# A minibinder on the helical surface of cytochrome c

The target was cytochrome c from Pseudomonadota: MNKRIVPILASLLFLSACSGEVQDTRPGQPVAHRRAAFKQMLKVFEPMGVMMRTDTFDAQKFATLAKALLQRREVPWQYFKPDTDYPPTKAKPAVWSDPKTFEADRKAFFKASDHLAAVAGTTDKQQAKAAYEAVEHACHTCHDTFKTH

The starting design was a 70-residue minibinder: QNYSPEAEAYKQKLKKLSSAQLREKAQALVDYLDEEDEDAASDDDIDTSIDLDALNDDNFIKSLIQGWYF

The site lay mostly on target helices and mixed charged side chains with nonpolar ones. The binder's second helix met target K39, L42, K43 and E46, a long binder loop crossed target P47, V50, K61 and T64, and the third helix lay beside target R53. All structures, and all effects of edits on binding, were computed rather than measured. Each mutant was compared with its parent, the best design up to that point.

## The second and third helices

With F60K, the binder was expected to bind more tightly. The phenylalanine in the third helix had rested against target R53, whereas the lysine only grazed it. Binder L55 and S63 gained contacts with R53, and binder L64 moved from target E46 to V50. Since lysine and arginine share a positive charge, the benefit may have come from this rearrangement of neighbors. F60K was carried forward.

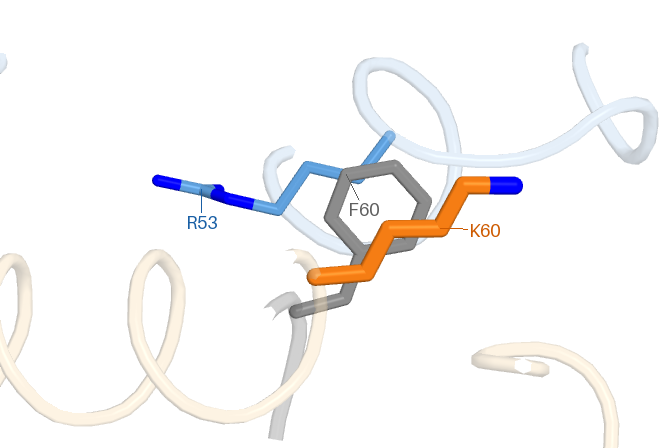
F60K beside target R53, with the old side chain in gray, the new one in orange and the target in blue. Throughout, dashed lines are the polar contacts of just the one model drawn; a bond that most other predictions lack is treated as absent in the text.

According to the prediction, the Y32F/D37Q mutant bound about as well as the parent, which was retained. Binder F32 kept the tyrosine's packing and backbone hydrogen bond with target K39, suggesting that the hydroxyl was dispensable. In the loop, Q37 reached the same lysine, where D37 had lacked a steady partner.

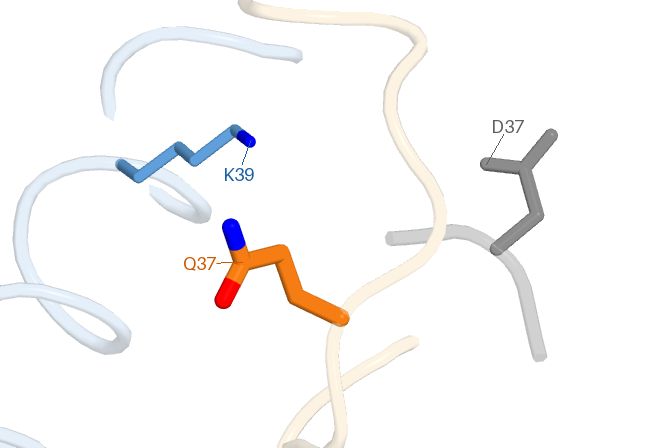
D37Q near target K39, with the parent laid onto the new pose.

Our model estimated that K60E diminished binding. The glutamate only brushed target R53 and T54, while binder A54 and L55 lost contacts there and binder S4 lost its hydrogen bond to target D144. An acid might seem a natural partner for R53, but no salt bridge formed, and simple charge pairing did not explain the preference for lysine.

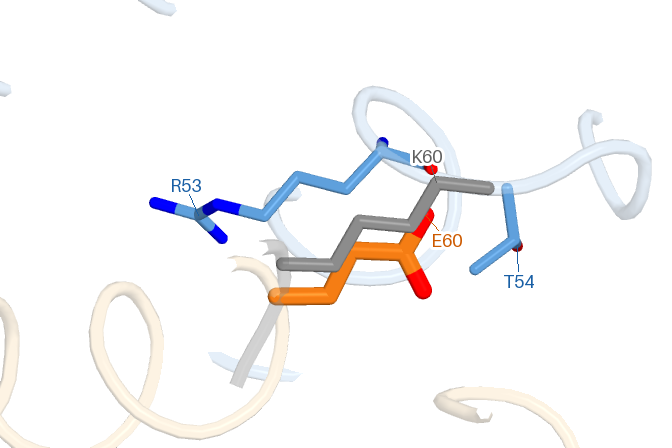
K60E beside target R53 and T54.

With E35R and L64N in place, the modelled binder appeared to fall far short of the parent. Binder E35 had formed a salt bridge with target K39, and L64 had lain against target V50 and R53. The mutant could not be placed reliably on the target. Either the reversed charge or the loss of nonpolar surface could have been responsible.

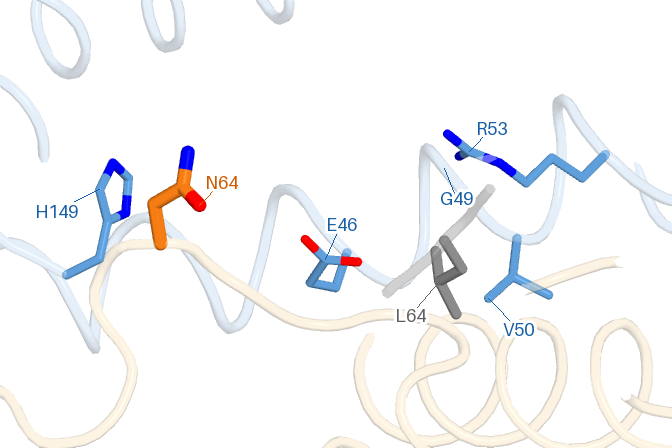
L64N, laid onto the parent's pose, near target E46, V50 and R53.

Y32F with L33A was predicted to be highly unfavorable for binding. Binder L33 had fitted against target L42, K43 and E46, with a backbone hydrogen bond to K43, but alanine scarcely reached K39 and K43. Y32F preserved its contacts and had been tolerated earlier, so the shortened side chain at position 33 was the likelier cause.

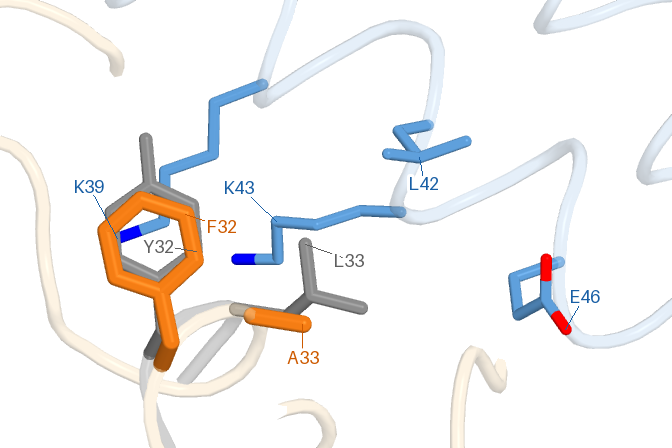
L33A and Y32F among target K39, L42, K43 and E46.

For L33Y alone, the computed verdict was a probable large impairment. Tyrosine kept the contact with target L42 and the backbone hydrogen bond to K43, but leaned on K39 in place of K43 and E46. The larger, flatter side chain apparently suited this spot less well than a branched leucine.

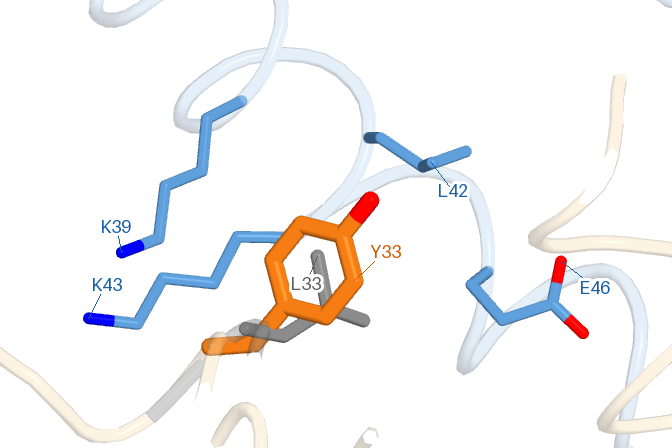
L33Y among target K39, L42, K43 and E46.

## The long loop, the third helix and the chain ends

With D39F and K62E, the binder was expected to bind more tightly. Binder D39 had held no steady contact, whereas phenylalanine settled against target A32, H33 and A36. Position 62 had no stable target partner before or after. Elsewhere, binder Y3 gained a hydrogen bond to target H140, and binder D43 a salt bridge to target R72. Covering two alanines and a histidine with a nonpolar ring plausibly helped, although neither edit was tested alone. Both were carried forward.

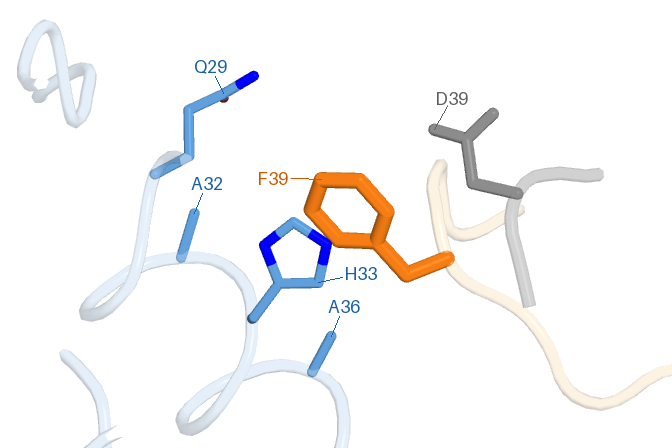
D39F beside target Q29, A32, H33 and A36.

According to the prediction, the K60E/L64F mutant bound worse than its parent. Binder E60 again only skimmed target R53 and T54, and F64 kept the leucine's contact with target V50 but not with R53. Hydrogen bonds from binder Y3 and S4 also disappeared. K60E had already been unfavorable alone, so the effect of L64F remained uncertain.

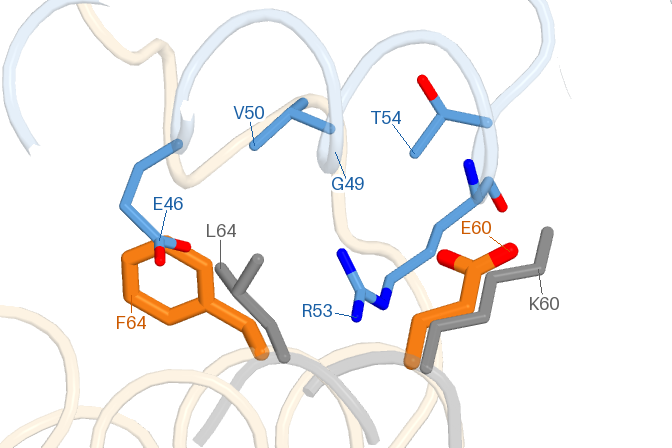
L64F and K60E near target E46, V50, R53 and T54.

Our model estimated that E6D with F70S greatly diminished binding. Binder E6 had touched target H149, while the terminal F70 had rested on target H140 and made a backbone hydrogen bond to H143. No dependable bound arrangement emerged for the mutant. Removing the ring may have loosened an anchor, but the shorter acid could also have contributed.

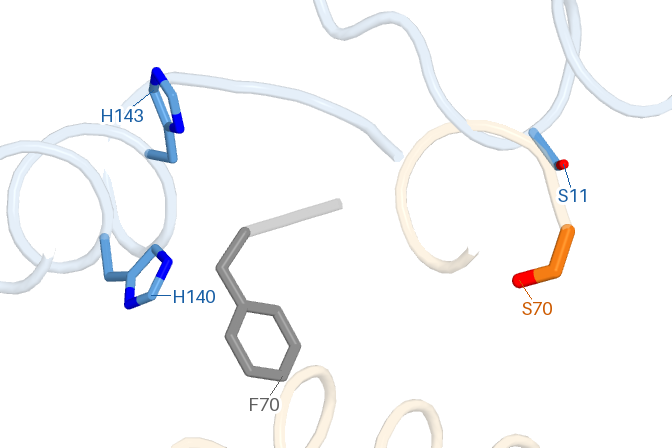
F70S, laid onto the parent's pose, near target S11, H140 and H143.

With I46V and L64A in place, the modelled binder appeared to underperform the parent by a wide margin. In the loop, V46 retained target T64 and added A68. In the third helix, A64 gave up the leucine's packing against target V50 and R53, leaving only glancing contacts with E46 and R53. That lost packing offered the readier explanation, though the edits were not separated.

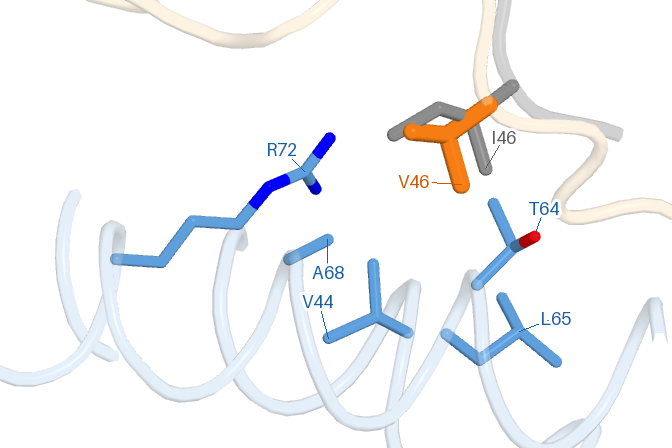
I46V among target V44, T64, L65, A68 and R72.

S63M was predicted to be favorable for binding. The serine had hydrogen-bonded to target R53; methionine instead lay against target E46, and the binder shifted its pose. Binder Q1 gained a hydrogen bond to target E136, and binder A40 and I50 gained packing with target Q40 and V50, while binder Y3, S4 and L33 lost contacts. Methionine can cover the aliphatic stem of a glutamate, which may have helped along with the repositioning. S63M was carried forward.

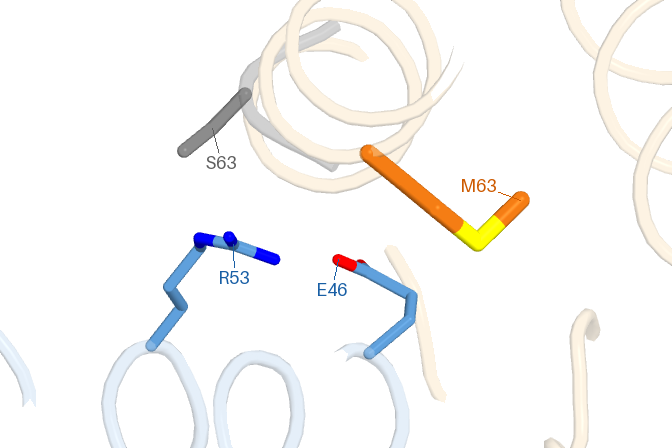
S63M near target E46 and R53, with the parent laid onto the new pose.

## The first and second helices

For E6T, the computed verdict was a probable wash, and the parent stayed. In the shifted pose, binder E6 only grazed target H149, and threonine found no lasting partner. There was apparently little to lose at this position.

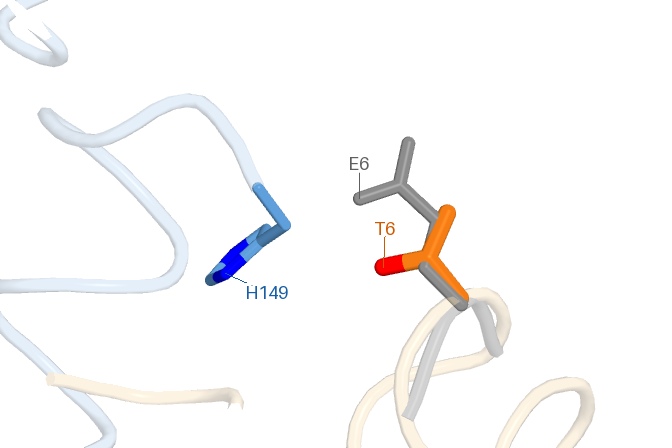
E6T near target H149.

With Y32D and L33W, the binder was expected to bind less tightly. Binder D32 exchanged a backbone hydrogen bond to target K39 for a salt bridge. W33 spread over target L42, K43 and E46, where the parent's leucine now met only L42. However, binder Q1, D37 and Q66 lost contacts elsewhere, so the local gains may have come at the expense of the wider fit.

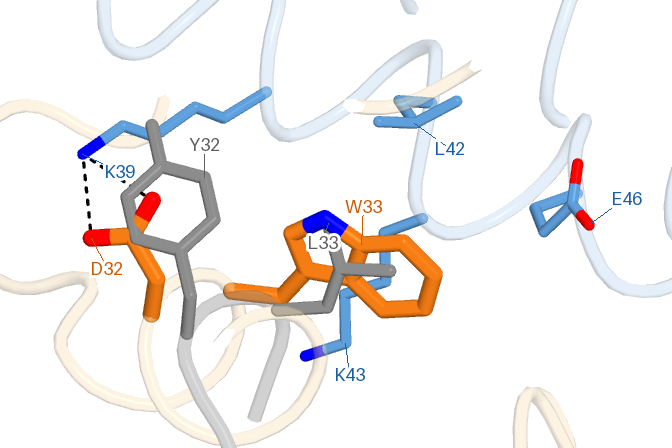
L33W and Y32D among target K39, L42, K43 and E46.

## Along the loop and beside target R53

According to the prediction, the A40S mutant bound much as the parent did. Serine sat against target Q40 just as alanine had, and its hydroxyl added no hydrogen bond to the target. The edit was not kept.

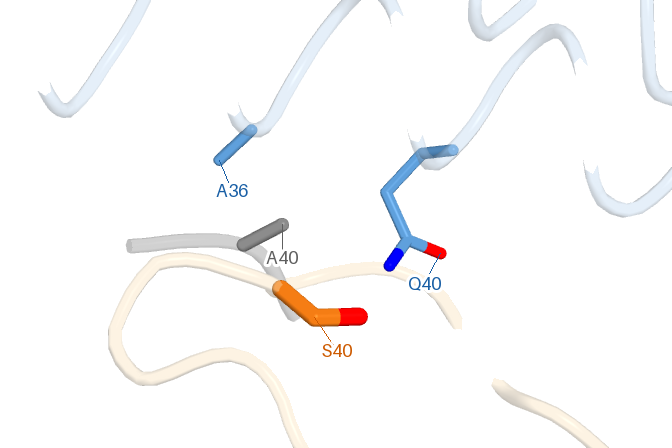
A40S beside target A36 and Q40.

Our model estimated that F39I left binding essentially unchanged. The parent's phenylalanine covered target Q29, A32 and H33, while isoleucine covered A32, H33 and A36. This patch seemed not to require an aromatic ring, though binder F39 was retained.

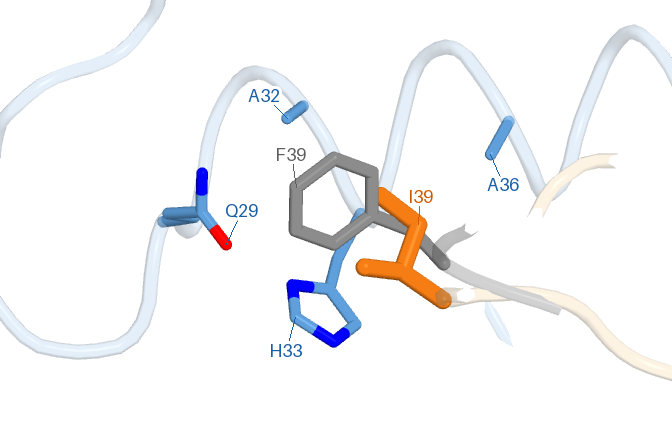
F39I beside target Q29, A32, H33 and A36.

With F39V and A40S in place, the modelled binder appeared to match the parent. Valine reached the same target residues as phenylalanine, while S40 eased away from target Q40, touching it and A36 only lightly. Even a small branched side chain seemed sufficient at binder position 39. Neither edit was adopted.

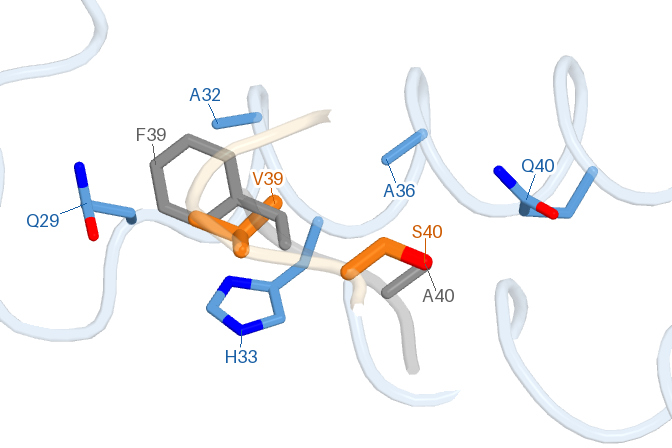
F39V and A40S beside target Q29, A32, H33, A36 and Q40.

E62Q was predicted to be neutral for binding and was set aside. Binder E62 had come to lie against target R53, and glutamine did likewise, suggesting that this contact did not depend on a negative charge.

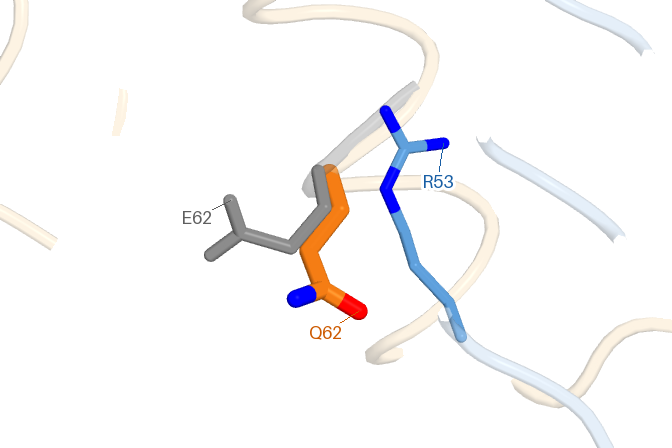
E62Q beside target R53.

For I50F, the computed verdict was a probable wash, leaving the parent in place. Both side chains covered target E46, P47 and V50. Nearby binder residues gained contacts and binder D37 lost its hydrogen bond to target Q40, with no evident net benefit from the larger ring.

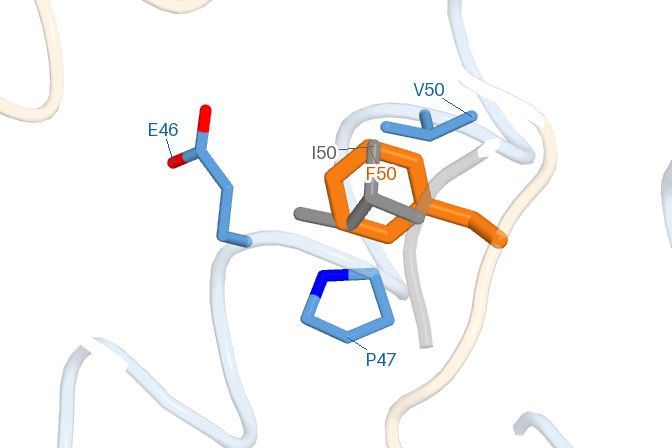
I50F against target E46, P47 and V50.

## The interface as a whole

The best design combined D39F, F60K, K62E and S63M, and was predicted to bind far better than the starting design, with a confidently modelled interface.

Its sequence was: QNYSPEAEAYKQKLKKLSSAQLREKAQALVDYLDEEDEFAASDDDIDTSIDLDALNDDNKIEMLIQGWYF

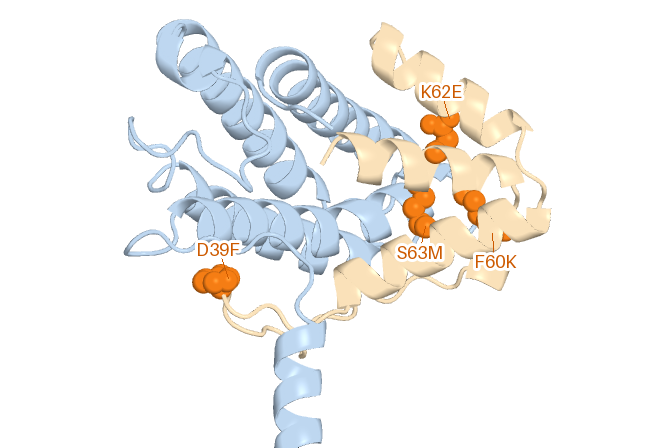
The final complex, with the target in pale blue, the binder in pale orange and the side chains that differ from the start as orange spheres.

The predictions favored nonpolar binder side chains laid along the target's helices, even beside charged residues. These included leucine at 33 against target L42, methionine at 63 against target E46, and isoleucine or phenylalanine at 50 over target P47 and V50. At binder position 39, phenylalanine, isoleucine and valine served about equally against target A32 and H33. Near target R53, lysine was preferred at 60, and either glutamate or glutamine suited 62. Binder Q66, W68 and Y69 also engaged the target's C-terminal region, and binder D43 and D47 formed salt bridges, but none of these was varied.

The predictions argued against tyrosine at binder position 33 and glutamate at 60. Mutants that otherwise replaced L33, or replaced L64 or F70, also fared worse, although each carried a second edit. On that less direct evidence, the predictions favored keeping both leucines and the terminal ring, and avoiding small or polar substitutes for them.